User: A lone tryptophan sits among the many arginines of this site, on a DUF3253 domain-containing protein from leotiomyceta. I have an 84-residue minibinder for it.

Target: MPLTDPQRPIVLAHTQRLLSTRDYPKTICPSEVARAFSAAELQMLNARSWRDAMEHVREVLWELREEGKVEILQRGEVLGDDVGLGDVRGPIRVRGKKED

Starting binder: SKEERERYEKIMEEYYDKFEKVKSLEEVKKVFMELMKALGKEDKAEKAYEALKKLYPSPEELVDAIFEYMSNPEWFMEFLKKFQ

Structure prediction before any mutation:
């Protein structure tokens, strides 16, 4: 279910904030982002709970990967560029790219 | 089905609260085994737990992984099929 223009900034802001707290190569997981949403933010996301918002978080994470801003990992390995949101199965971790 | 989804969601709500309170791998295992029994998957529970613990050896990482499975029933059921 695609994010709307008002919804995307909510998810993006929490994602960027949490990523900024983790120095490379440390990671975050999608549930850390989702659990940060306030009740008002959950209402804006049309989510009954942070659990309903998890797909929104994953959508933003794939957008950030496509923009070259993050890496998505599964079982300790960076996912190949050919693995899309609809292809992934199971838990992921996410980190910012290493700065030169 | 609608009934299956509603039952699943009810169980998950109870167990999200329980997992938020755990502080050790022993507590995570206990709650995970209870979840598997509630889902009718107790025959797969030990193998599933050990597979998850091997991949996510800290309590925090393990709970994070469990939450992701709990929030996605298709992923969770696919994962559990591996442990026949």
């Amino acid at each position: 279910m695609p994010l709307t223009d008002p919804q995307r900034p909510i998810v993006l802001a929490h994602t960027q904030r949490l990523l900024s707290t983790r120095d490379y190569p440390k990671t975050i997981c999608p549930s850390e982002v989702a659990r940060a949403f306030s009740a008002a933010e959950l209402q804006m996301l049309n989510a009954r709970s942070w659990r309903d918002a998890m797909e929104h978080v994953r959508e933003v994470l794939w957008e950030l990967r496509e923009e070259g801003k993050v890496e998505i990992l599964q079982r300790g390995e960076v996912l190949g560029d050919d693995v899309g949101l609809g292809d992934v199965r199971g838990p992921i971790r996410v980190r910012g790219k290493k700065e030169d | 089905s609608k009934e299956e989804r509603e039952r699943y969601e009810k169980i998950m709500e109870e167990y999200y609260d329980k997992f938020e309170k755990v502080k050790s791998l022993e507590e995570v295992k206990k709650v995970f085994m209870e979840l598997m029994k509630a889902l009718g998957k107790e025959d797969k529970a030990e193998k599933a737990y050990e597979a998850l613990k091997k991949l996510y050896p800290s309590p925090e990482e393990l709970v994070d992984a469990i939450f992701e499975y709990m929030s996605n029933p298709e992923w969770f059921m696919e994962f559990l099929k591996k442990f026949q």

How do they fit together?

Advisor: All structures and all gains, losses and neutral effects here are computational estimates, not measurements. That tryptophan, target W50, lies against Y16 in binder helix 1. Binder helix 4 runs across target C29, P30 and P91, while helix 5 meets the target's V88–G90 loop. Each step is compared with the template, the best design up to that point.

User: What does E78Q do in helix 5?

Advisor: It is predicted to be neutral. Glutamine gives up the salt bridge to target R89 and only grazes it, and binder E74 loses its bridge there too. Binder D64 gains one with target R35, which may compensate. The template keeps E78.

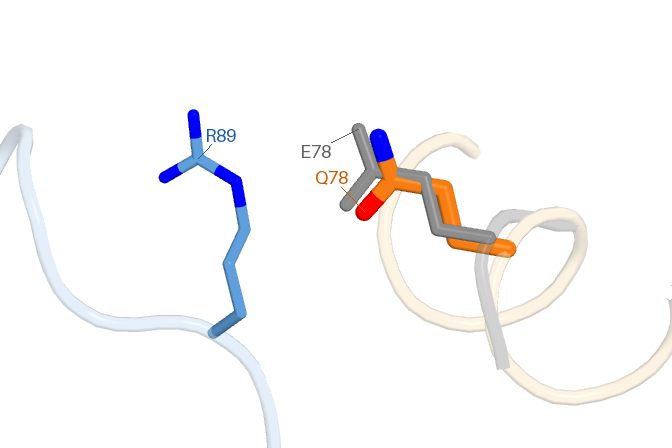
E78Q beside target R89, with the old side chain gray, the new one orange and target residues blue. The close-ups each come from a single predicted structure, whose polar contacts are dashed; the text follows the consensus of the predictions, so the two can differ.

User: And E60K, in helix 4?

Advisor: Predicted affinity increases greatly. The glutamate has no lasting contact, whereas lysine forms a salt bridge with target E32, despite the positive target R22 nearby. Binder E68 also gains contact with target C29. Lysine probably offsets the repulsion between target E32 and binder D64. K60 enters the template.

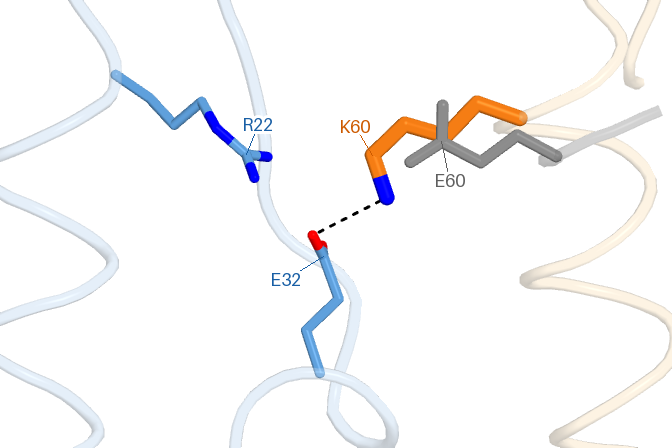
E60K with target R22 and E32.

User: What about W75I in helix 5?

Advisor: The substitution is predicted to be deleterious. Tryptophan rests against target R58, R89 and G90, but isoleucine reaches only R89, presumably being too small to span them. Binder E68 loses target C29, and binder E74 its bridge to R89. W75 stays.

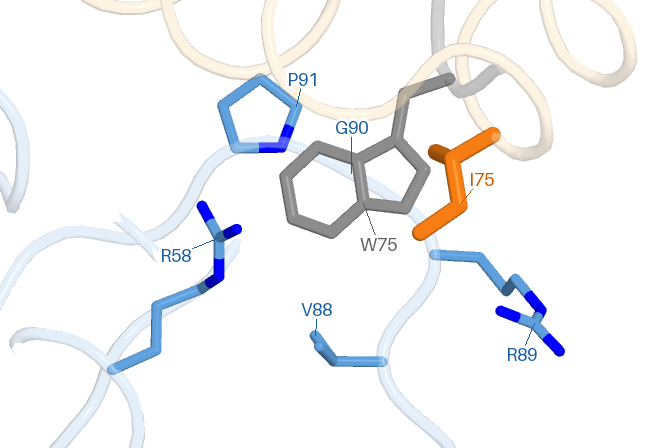
W75I with target R58 and the V88–P91 loop.

User: How does F67Y+E74R+E78Q fare?

Advisor: Predicted affinity decreases, so the template stands. In helix 4, Y67 keeps target R35 and adds W50, and binder E68 gains a bridge to target R58. However, both helix 5 bridges to target R89 vanish. E78Q alone was neutral earlier, casting suspicion on the other substitutions, but neither is isolated.

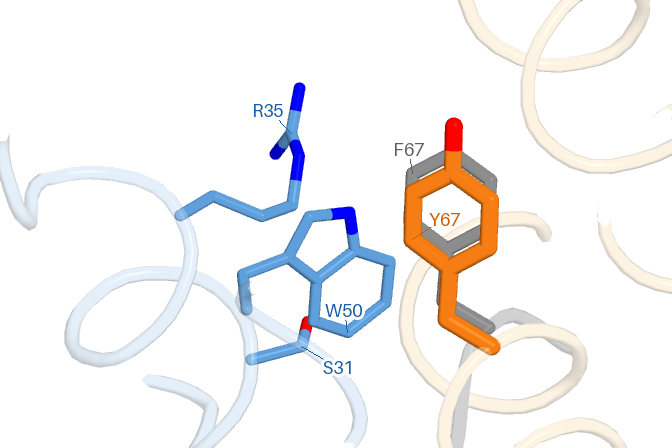
F67Y with target S31, R35 and W50.

User: And W75F?

Advisor: This is predicted to be strongly deleterious. The complex cannot be modelled reliably, so phenylalanine's contacts are unknown. Together with isoleucine, it suggests that this spot needs tryptophan's broad double ring, which the template retains.

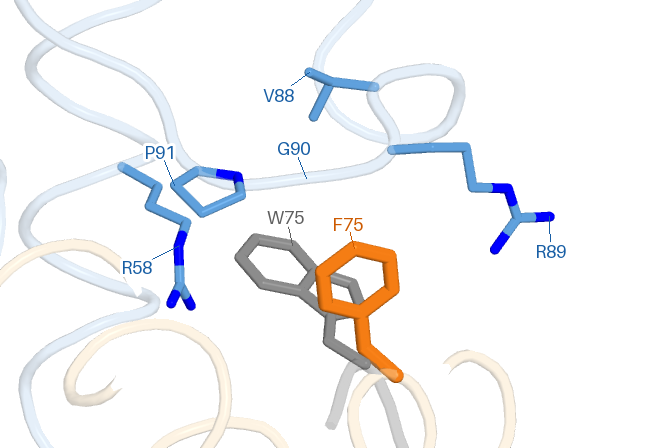
W75F with target R58 and the V88–P91 loop.

User: What happens with K60L?

Advisor: Predicted affinity decreases sharply. Leucine makes no persistent contact, the bridge to target E32 goes, and binder E68 leaves target C29. New contacts, binder E9 with target R48 and binder S71 with target M54, do not make up for it. Positive charge appears to be what matters, and K60 remains.

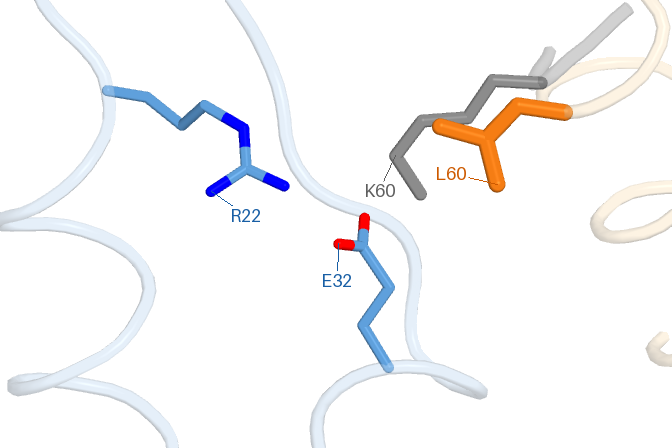
K60L with target R22 and E32.

User: What about E68Q in helix 4?

Advisor: It is predicted to be beneficial, and joins the template. Both side chains lie against target C29, P30 and P91 and hydrogen-bond to the backbone of I92, so the contacts do not explain the gain. An uncharged amide may be cheaper to bury in this largely nonpolar patch.

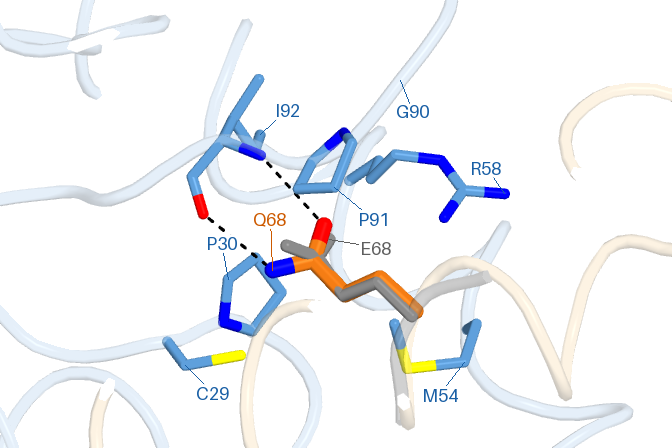
E68Q with target C29, P30, M54, R58 and G90–I92.

User: And Y16F in helix 1?

Advisor: Predicted affinity holds level. The ring stays against target W50 while trading R51 for R35, and binder E20 loses its contact with R35. The hydroxyl seems dispensable, though the template keeps Y16.

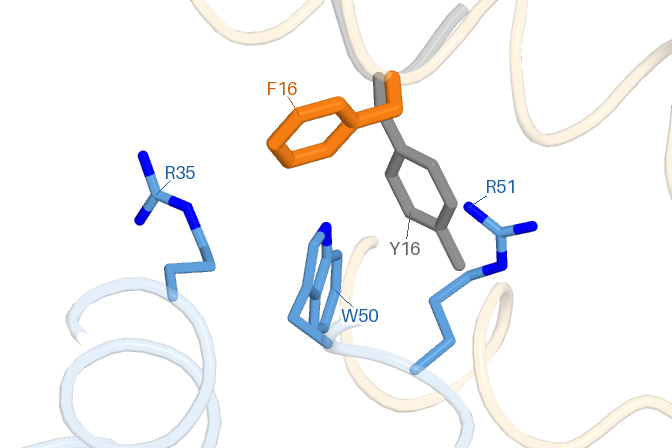
Y16F with target R35, W50 and R51.

User: What does E61D do in helix 4?

Advisor: The predicted effect is neutral. Glutamate only brushes target R93, whereas aspartate forms a salt bridge with it, and binder E9 gains one with target R48. Such exposed pairs may add little in competition with water. E61 stays.

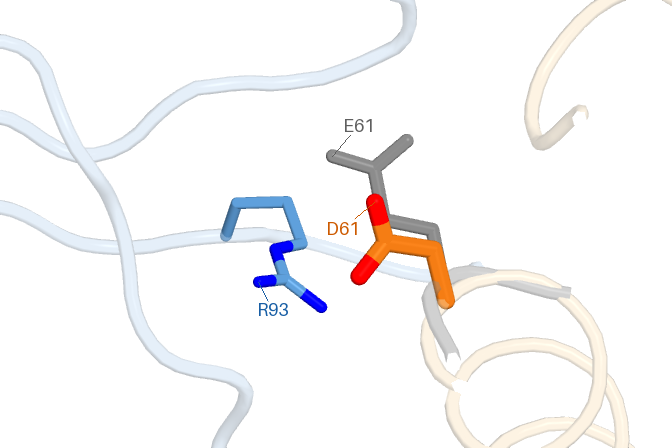
E61D with target R93.

User: How about E9K+Y16F+L55G?

Advisor: Predicted affinity increases, and the template takes all three. In helix 1, K9 exchanges a bridge to target R51 for an unpromising position near R48, F16 again meets target R35 and W50, and E13 gains contact with R51. In helix 3, G55 nearly lets go of target R75, while neighbouring binder Y56 moves against it and hydrogen-bonds to the target P91 backbone. Glycine may make room for that tyrosine, but no single substitution can be credited.

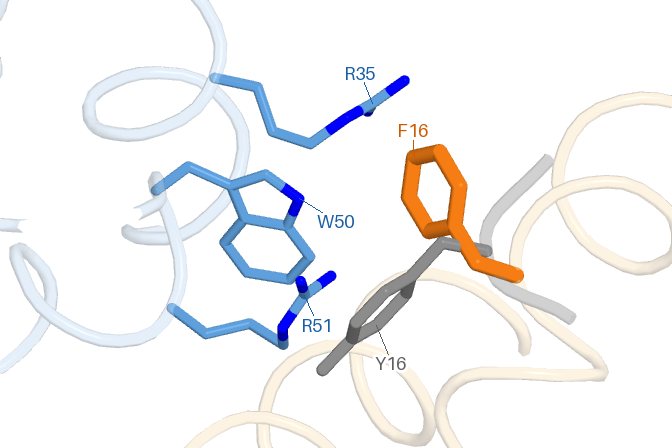
Y16F, one of the three substitutions, with target R35, W50 and R51.

User: And E61D on this template?

Advisor: Here it is predicted to be deleterious. Glutamate now lies against target R93. Aspartate again forms a salt bridge there, but binder Y56 loses its contact with the target R75 side chain and its hydrogen bond to P91. The same substitution may cost more once there is a neighbouring arrangement to disturb. E61 is kept.

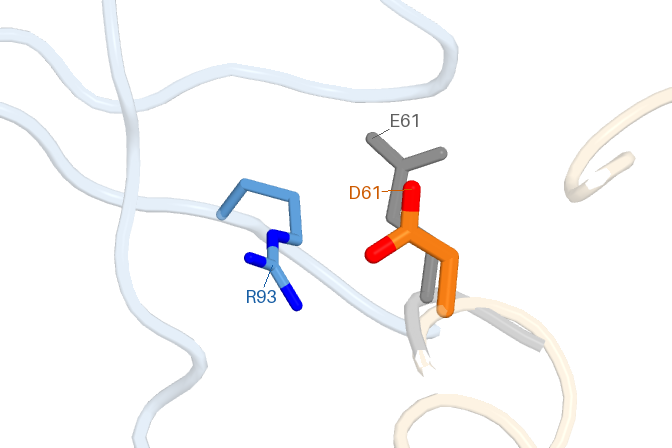
E61D on this template, with target R93.

User: What about F16D+G55Y+Y56D?

Advisor: Together they are predicted to be neutral. D16 hydrogen-bonds to target W50 and pairs with R51, Y55 takes over the contact with target R75, and loop residue D56 swaps R75 and P91 for a bridge to target R93. Binder E13 and D64 lose their own bridges to R51 and R93, so the new pairs look like replacements. The template is unchanged.

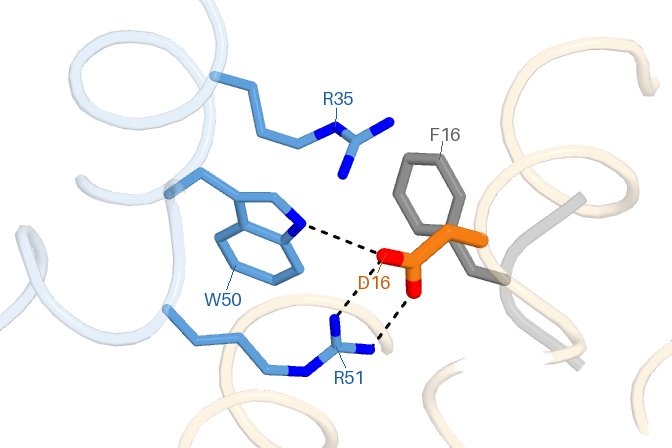
F16D, one of the three substitutions, with target R35, W50 and R51.

User: And D43G, in helix 3?

Advisor: Predicted affinity increases, and G43 is carried forward. Neither residue has a lasting contact with the target, so the interface offers no explanation. An effect on the binder's own shape is possible.

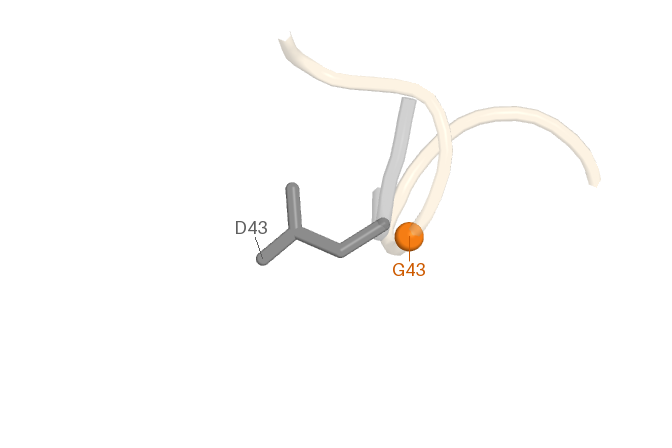
D43G, with no target residue close enough to be drawn.

User: How does E20V+D64N+Y69R fare?

Advisor: It is predicted to be severely deleterious, leaving no trustworthy model of the complex. In the template, E20 in helix 1 pairs with target R35, while in helix 4 D64 pairs with target R93 and Y69 covers P91. Removing two acids and adding an arginine plausibly clashes with this positive surface, though the blame cannot be divided. None is kept.

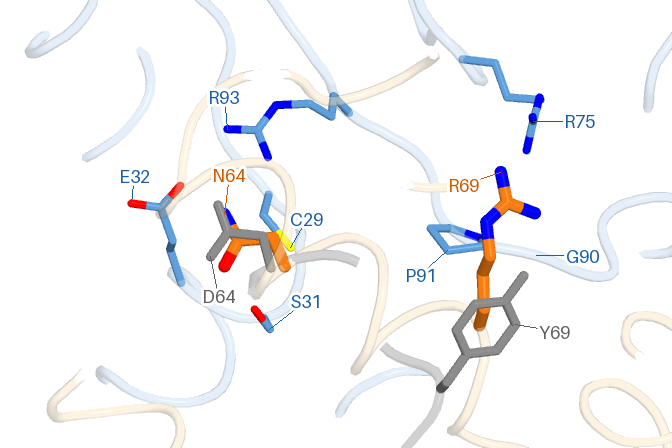
D64N and Y69R laid onto the earlier design's pose, with target C29, S31, E32, R75, G90, P91 and R93.

User: What does F16L do?

Advisor: Predicted affinity is essentially unchanged. Leucine maintains the contact with target W50 and touches R51 in place of R35, so an aromatic ring seems unnecessary here. The template keeps F16.

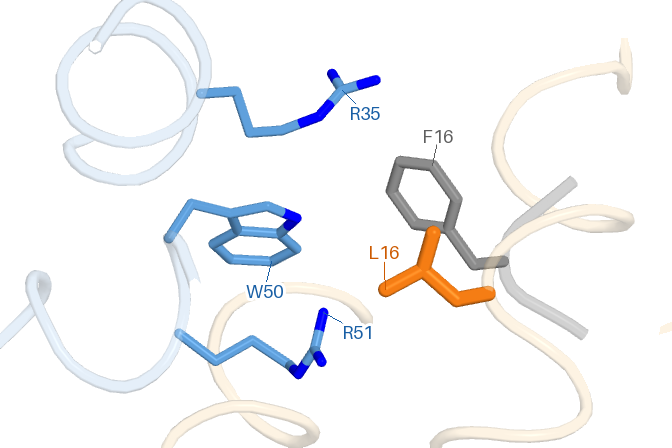
F16L with target R35, W50 and R51.

User: And Q68Y?

Advisor: This substitution is predicted to be neutral. Tyrosine forfeits the hydrogen bond to target I92 but spreads onto M54 and G90. Binder Y69 also gains target G90, while binder W75 loses V88 and G90. The gains and losses apparently cancel, and Q68 stays.

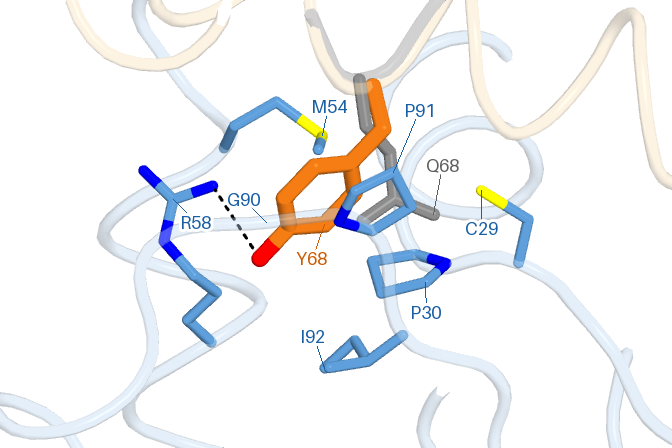
Q68Y with target C29, P30, M54, R58 and G90–I92.

User: What about E61K?

Advisor: Predicted affinity decreases. Lysine still lies against target R93, but now sets one positive charge beside another, which probably accounts for the loss. The template retains E61.

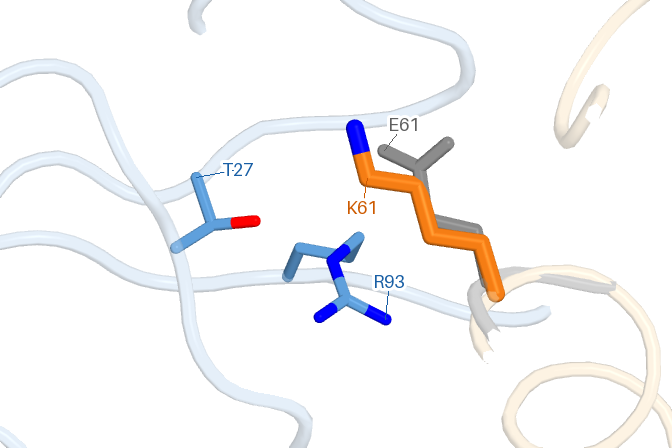
E61K with target T27 and R93.

User: Which design is best overall, and what does this target want?

Advisor: The best carries E9K+Y16F+D43G+L55G+E60K+E68Q. Its predicted affinity is far above that of the start, and its interface is modelled with confidence.

Final binder: SKEERERYKKIMEEYFDKFEKVKSLEEVKKVFMELMKALGKEGKAEKAYEALKKGYPSPKELVDAIFQYMSNPEWFMEFLKKFQ

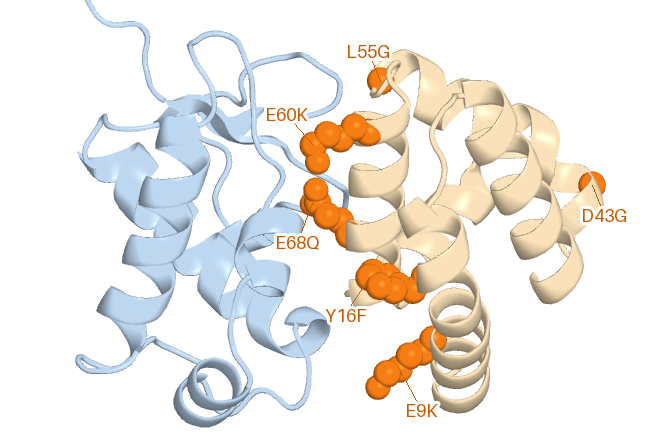
The whole final complex, with the target pale blue, the binder pale orange and side chains that differ from the start as orange spheres.

The predictions most clearly favor lysine at binder position 60, paired with target E32, and tryptophan at binder position 75, spread across target R58 and the V88–G90 loop. At position 68 they favor an uncharged side chain, glutamine or tyrosine, against target C29, P30 and P91. Position 16 is tolerant, with tyrosine, phenylalanine or leucine all covering target W50.

The best design also places Y56 against target R75 and P91, Y69 against P91, and acids at 13, 20, 61, 64 and 78 facing target arginines, although not all are tested singly and E78 appears replaceable.

The predictions argue against shrinking W75, removing the positive charge at 60, putting lysine at 61, or changing E20, D64 and Y69 together in a way that adds positive charge. Nor do they reliably reward an extra salt bridge, especially one that comes at the expense of neighbouring contacts.